Engineer: The target is the bacterial glycine cleavage system H protein: MPDPKDLKFTESHEWISPDGTVGISDHAQKEITDVVFVELPAQGTELARGKEAATIESVKAAFPIYAPCSGKVSAVNGQVNADPAVVNRSPYGEGWLFKIAMSDPRERDGLMTHGQYQEFLLSEAKH

The starting binder is a nanobody, numbered sequentially along its chain rather than by an antibody scheme: QVQLQESGGGLVQAGGSLRLSCAASGRTFSIKIMGWFRKAPGKEREFVAAIISSSGRIYYADSVKGRFAFSRDNAKNTVYLQMNSLKPEDTAVYYCVASAPPTDSDPLGGFKRYWGQGTQVTVSS

A model of the two together, with the target as the first chain:
């Protein structure tokens, strides 16, 4: 299970690990509330950074999930489809969504660290 | 692999009730989530209600909570949506949906969502 300090974060609340595993932050799962469906990308799909890659459906609404980095989908998390609440219970662990075989790993280097993301959340809360 | 057939839609006056049914066939043992979505003209598709097979837990959208009741008959592989106190805003095509794991013919694919053809619900004022 990745350590949050090894994760990189987007302004749209996705995280990506060094091995390309993608999920949503603890902040995001709290805002989304109870997750009931997740539409994951098909394995083998080419993703472009910043484009919609998945959809989370909650009791509240549908939420797009954007690719944090470009690359090919190498794995998807079937547990999320069998028990979507795992996204709520373990957003940094068992609740991961898909893995990207990153075509340009330097894109990840440009994302926020966990500390920068926490500062981003504080600045966003003032709005 | 999974086929879904809705029934029970129709025209009803505001304050009335309808009961939707969705019968599943095919690889029904593989269904992990079963539920209802709706689509009104000019609006995005909206979650209505679902059951998680593993826990038996039922979820409702806030807009229908307290008015709609979801139920399941496992013997018939059928789910129901009892819609009470209907409002004109509930007018939509209601779709049954099921989520199931990949088939043998696509073992590396993601989970699939199977959709019914939809049933029209029209609530007149």
């Amino acid at each position: 299970m990745p350590d949050p300090k090894d994760l990189k974060f987007t302004e749209s609340h996705e995280w990506i690990s060094p091995d390309g595993t993608v999920g949503i932050s603890d902040h995001a799962q709290k805002e989304i509330t109870d997750v009931v469906f997740v539409e994951l990308p098909a394995q083998g799909t080419e993703l472009a950074r910043g484009k919609e890659a998945a959809t989370i459906e909650s009791v509240k609404a549908a939420f797009p999930i954007y690719a944090p980095c470009s690359g090919k989908v190498s794995a998807v998390n079937g547990q999320v489809n069998a028990d979507p609440a795992v996204v709520n219970r373990s957003p940094y662990g068992e609740g991961w969504l898909f893995k990207i075989a990153m075509s340009d790993p330097r894109e990840r280097d440009g994302l926020m660290t966990h500390g920068q993301y926490q500062e981003f959340l504080l600045s966003e809360a003032k709005h | 692999q999974v086929q879904l057939q809705e029934s029970g839609g129709g025209l009803v006056q505001a304050g009335g009730s309808l009961r939707l049914s969705c019968a599943a066939s095919g690889r029904t043992f593989s269904i992990k989530i079963m539920g209802w979505f709706r689509k009104a003209p000019g609006k995005e598709r909206e979650f209505v209600a679902a059951i998680i097979s593993s826990s038996g837990r039922i979820y409702y959208a806030d807009s229908v909570k307290g008015r709609f009741a979801f139920s399941r008959d496992n013997a018939k592989n059928t789910v129901y949506l009892q819609m009470n106190s209907l409002k004109p805003e509930d007018t939509a095509v209601y779709y049954c949906v099921a989520s199931a794991p990949p088939t043998d013919s696509d073992p590396l694919g993601g989970f699939k969502r199977y959709w019914g053809q939809g049933t029209q619900v029209t609530v007149s004022s």

Where does it sit?

Analyst: It covers the target's strand residues V36, F37, E39 and E57, loop residues D34 and V59, and helical residues G78, N81, A82 and P84, using both CDRs and framework. The structures and changes in binding are all predictions, with nothing measured.

Engineer: Take I33→M, A50→R and R113→H together. Binder I33 in CDR1 touches target F37 and P84. A50 in CDR2 and R113 in CDR3 also meet that F37, and R113 forms salt bridges with target E39 and E57.

Analyst: Predicted binding is far weaker, and no reliable pose emerges. Arginine may crowd the target's ring, and histidine probably gives up the salt bridges, but the effects can't be separated.

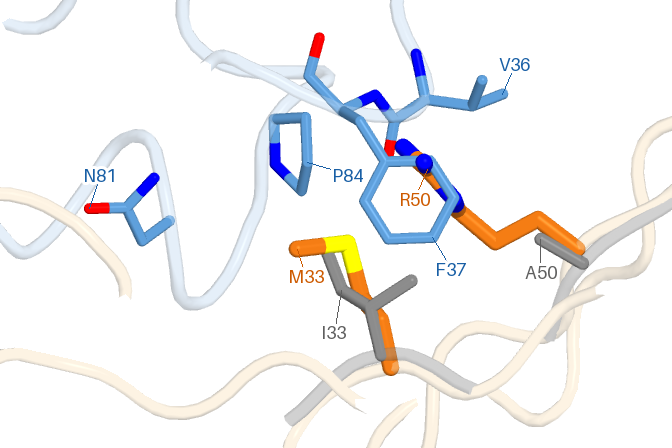
I33→M and A50→R near target F37 and P84, overlaid on the earlier pose, with old side chains gray, new ones orange and target residues blue. Here and below, any dashes link polar atoms that lie close in one sampled model; the discussion ignores those that don't recur across predictions.

Engineer: What about I33→K and A50→Y, with F111→L? Binder F111, in CDR3, lies against target G78, N81 and A82.

Analyst: Predicted affinity falls sharply, again without a trustworthy placement. A charge beside nonpolar residues, a large ring replacing alanine and the lost ring at 111 are all plausible causes.

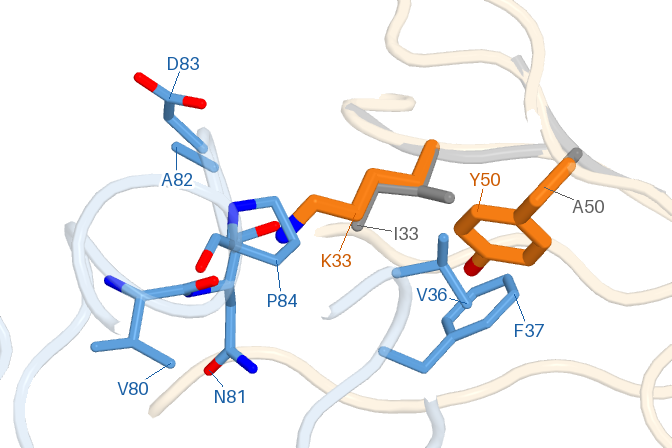
I33→K and A50→Y near target F37 and P84, overlaid on the earlier pose.

Engineer: And I52→W alone? That CDR2 isoleucine rests on target P84.

Analyst: The variant is predicted to bind much more weakly. Its position is uncertain, but tryptophan may be too bulky beside the proline.

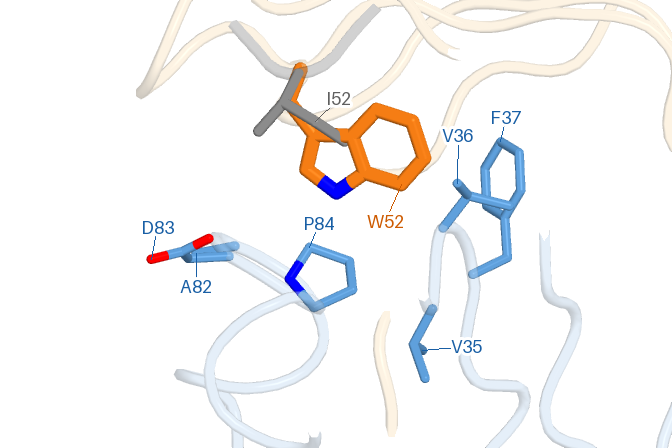
I52→W near target P84, overlaid on the earlier pose.

Engineer: Suppose F111→L comes with R113→K, changing the ring against target G78, N81 and A82 and the arginine paired with E39 and E57.

Analyst: That brings a large fall in predicted affinity, and no dependable pose. Keeping hydrophobicity and charge isn't enough here, so the flat ring or arginine's broad charged tip may matter.

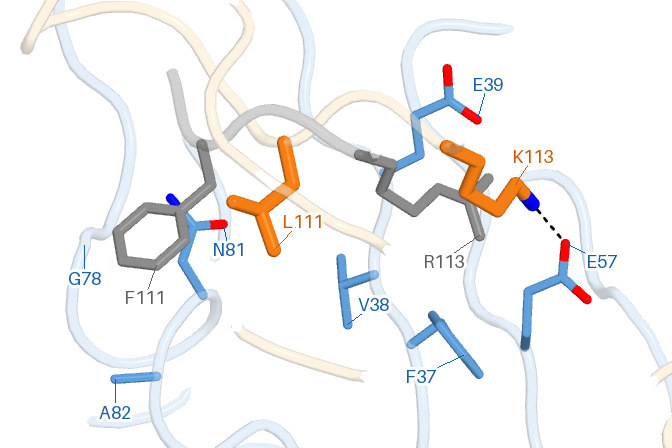
F111→L and R113→K with target E39, E57, G78, N81 and A82.

Engineer: How does Y59→S fare? This CDR2 tyrosine spans target D34, V36 and V59.

Analyst: Predicted binding is weaker, with the placement in doubt. Serine is probably too small to cover the two valines.

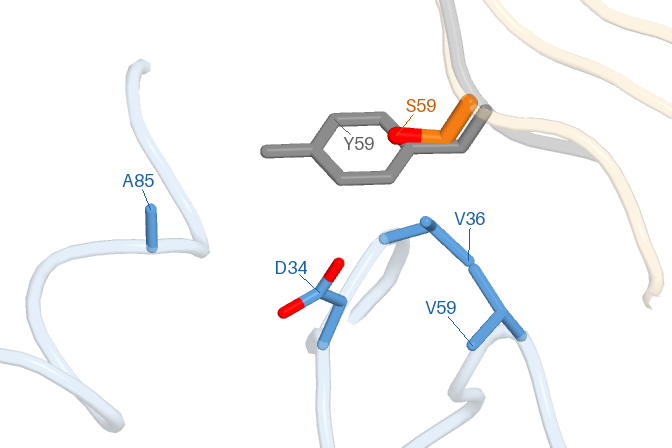
Y59→S beside target D34, V36 and V59.

Engineer: And Y59→E, facing those same three residues?

Analyst: Predicted affinity drops steeply, and the complex has no convincing pose. Glutamate would remove the ring and bring a negative charge near target D34.

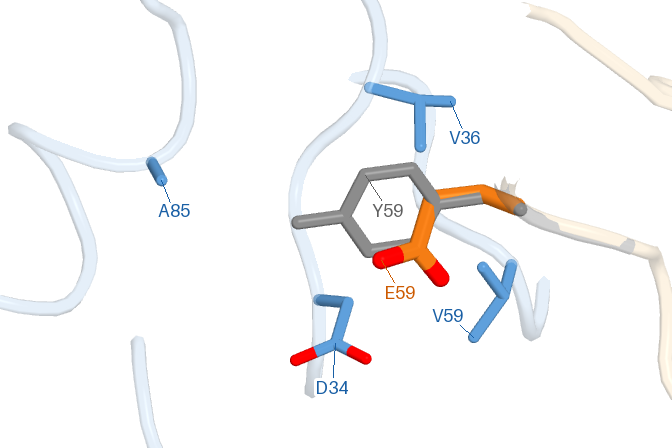
Y59→E beside target D34, V36 and V59, overlaid on the earlier pose.

Engineer: What does L108→N do? The binder's leucine, in CDR3, only grazes target Q43.

Analyst: Predicted binding is stronger, making this the best design so far. Asparagine also just brushes Q43, so that contact doesn't explain the gain. A polar residue may suit this edge better.

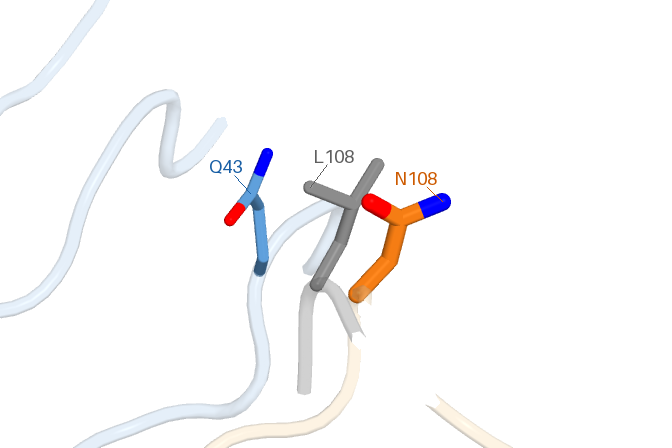
L108→N near target Q43.

Engineer: Keeping N108, consider Y59→I, again replacing the tyrosine over target D34, V36 and V59.

Analyst: Predicted binding becomes far weaker, and no pose is well supported. Hydrophobicity alone seems insufficient, perhaps because isoleucine lacks tyrosine's reach and flat face.

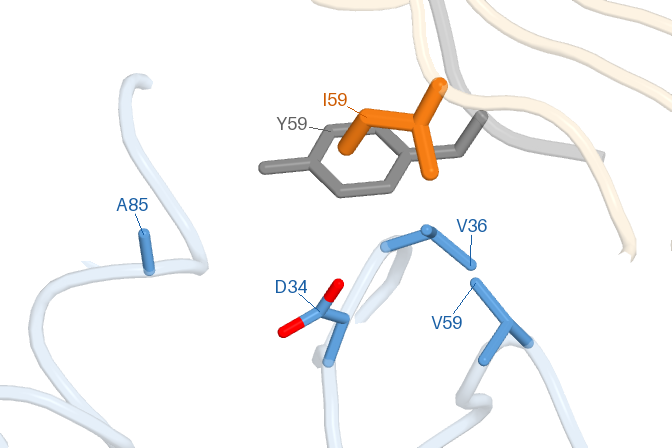
Y59→I beside target D34, V36 and V59.

Engineer: What about F111→P? In the best design so far, that phenylalanine touches target G78 and N81.

Analyst: The predicted loss of affinity is large. With no credible pose, I can only infer that proline removes packing surface and may distort CDR3.

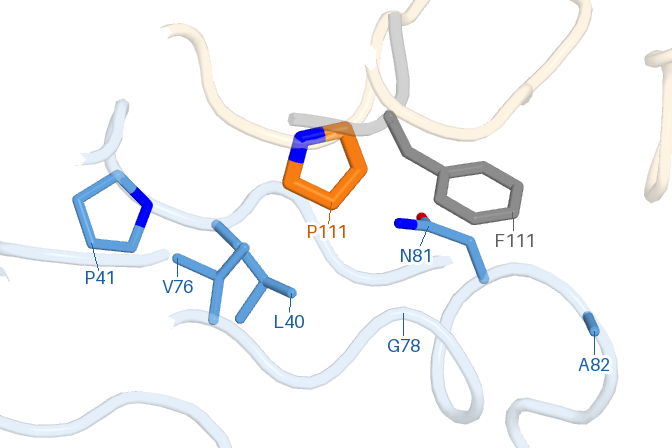
F111→P near target G78, N81 and A82.

Engineer: And F111→Y, adding a hydroxyl to the ring against G78 and N81?

Analyst: Predicted affinity falls a long way. Tyrosine keeps both contacts and binder N108 settles against target Q43, but binder F47 loses touch with target F37. Accommodating the hydroxyl in this version of the loop may shift the binder.

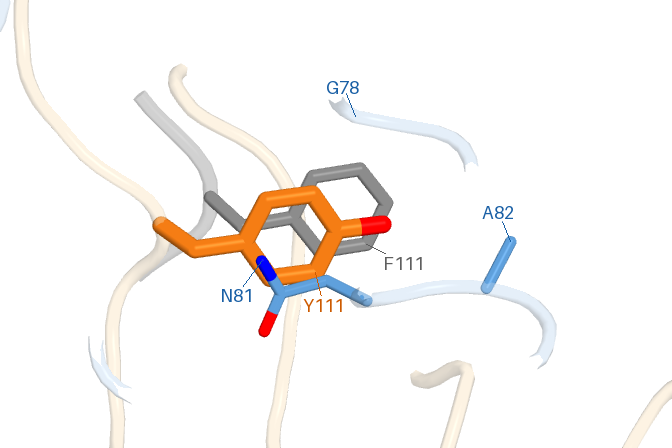
F111→Y with target G78, N81 and A82.

Engineer: Now pair Y59→I with G110→D. The tyrosine covers target D34, V36 and V59, while the CDR3 glycine has no lasting target contact.

Analyst: Predicted binding is much weaker, with no reliable placement. Y59→I does that alone, so this says little about the aspartate.

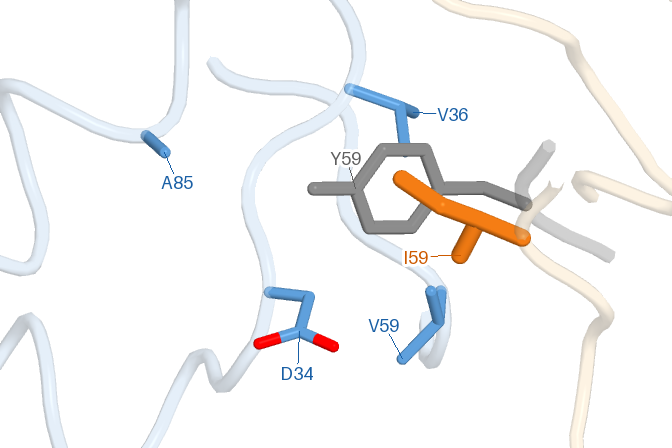
Y59→I with target D34, V36 and V59.

Engineer: What happens with R57→K and S99→T? Binder R57, in CDR2, skims target D34, and S99, in CDR3, touches target F37.

Analyst: Predicted affinity rises, and both mutations join N108 in the best design so far. K57 has no persistent contact, while T99 stays against target F37. Threonine's extra methyl may fill that space better, though neither mutation is isolated.

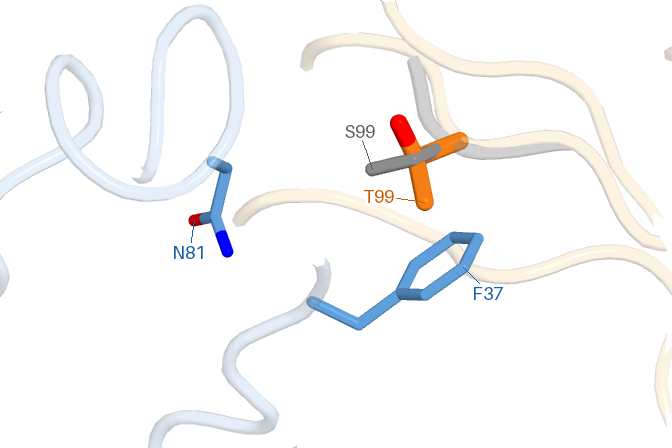
S99→T beside target F37 and N81.

Engineer: With K57 and T99 in place, how does F111→Y fare? The phenylalanine still meets target G78 and N81.

Analyst: Once more, predicted binding is far weaker. Tyrosine retains both contacts, and binder I52 regains its contact with target P84, so the contacts don't account for the loss.

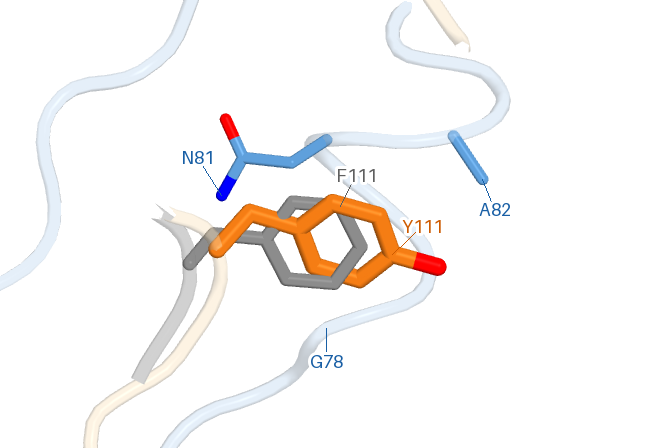
F111→Y beside target G78, N81 and A82.

Engineer: Take P102→L, G110→P and F111→Y together, all in CDR3. Neither P102 nor G110 holds a target contact, and F111 lies on target G78 and N81.

Analyst: This combination strengthens predicted binding and becomes the best design so far. L102 makes no steady contact, but P110 rests on target Q43 and V76, and Y111 reaches A82 as well as G78 and N81. Binder I33 now meets target N81, I52 meets P84, and T99 hydrogen-bonds to the backbone of N81.

Since tyrosine alone lowers predicted affinity, its surroundings seem to matter. P110 may hold the loop in a shape that accommodates it, but no single mutation can take the credit.

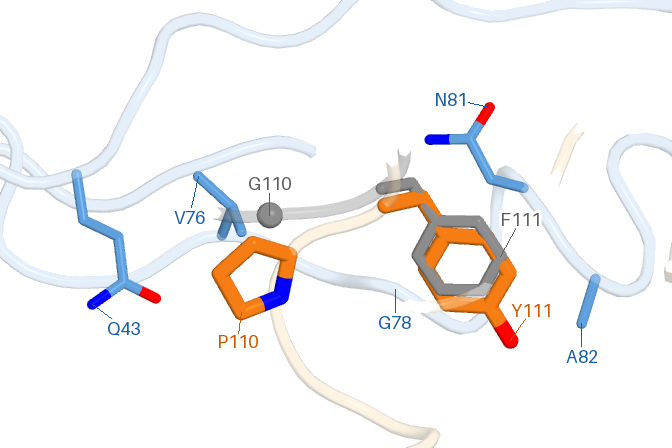
G110→P and F111→Y with target Q43, V76, G78, N81 and A82.

Engineer: From there, what about Y59→K, P107→V and Y111→S? Binder Y59 covers target D34, V36 and V59, P107 in CDR3 grazes G78, and Y111 lies along G78, N81 and A82.

Analyst: Predicted affinity falls heavily. K59 forms a salt bridge with target D34 and keeps V36, but loses V59. V107 has no stable contact, and S111 keeps only N81. Binder T99 trades its F37 contact and hydrogen bond for packing on N81, and G109 loses a backbone hydrogen bond to target G78. Although R113 recovers its salt bridge with target E39, the added charge pairs apparently can't offset the lost rings and hydrogen bonds.

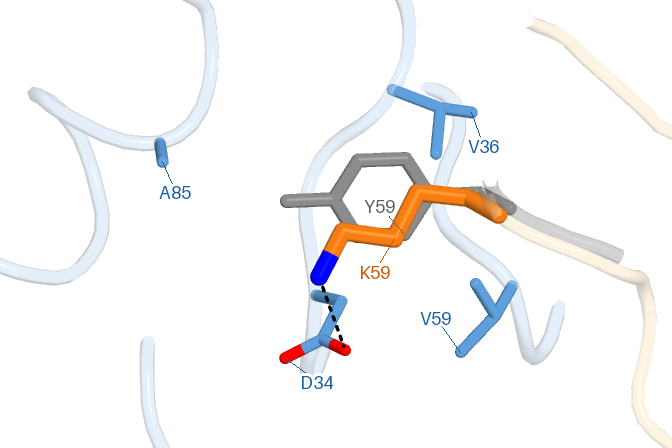
Y59→K beside target D34, V36 and V59.

Engineer: Which design is best overall?

Analyst: The one carrying R57→K, S99→T, P102→L, L108→N, G110→P and F111→Y. Its modelled interface is confident, and its predicted binding is far stronger than the start's. Its sequence is: QVQLQESGGGLVQAGGSLRLSCAASGRTFSIKIMGWFRKAPGKEREFVAAIISSSGKIYYADSVKGRFAFSRDNAKNTVYLQMNSLKPEDTAVYYCVATAPLTDSDPNGPYKRYWGQGTQVTVSS

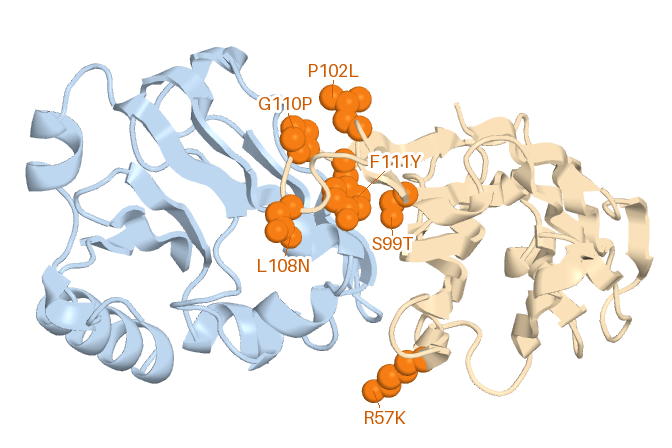
The final complex, with the target pale blue, the binder pale orange and side chains that differ from the start as orange spheres.

Engineer: So what does this target want from a binder?

Analyst: The predictions favor a mostly nonpolar pocket around target F37, made by binder I33, F37, F47, A50, V97 and T99, with R113 alongside pairing with target E57. They favor tyrosine at binder 59 across target D34, V36 and V59, and isoleucine at 52 against P84.

In CDR3, they favor an aromatic ring at 111 along target G78, N81 and A82, with tyrosine preferred only in the company of P110 and L102. Asparagine suits 108, whose backbone joins that of G109 in hydrogen-bonding to target G78.

They argue against replacing Y59, putting tryptophan at 52 or removing the ring at 111. Charged or bulky residues at 33 and 50, and replacements for R113, also look unfavorable, though those appear only in combinations.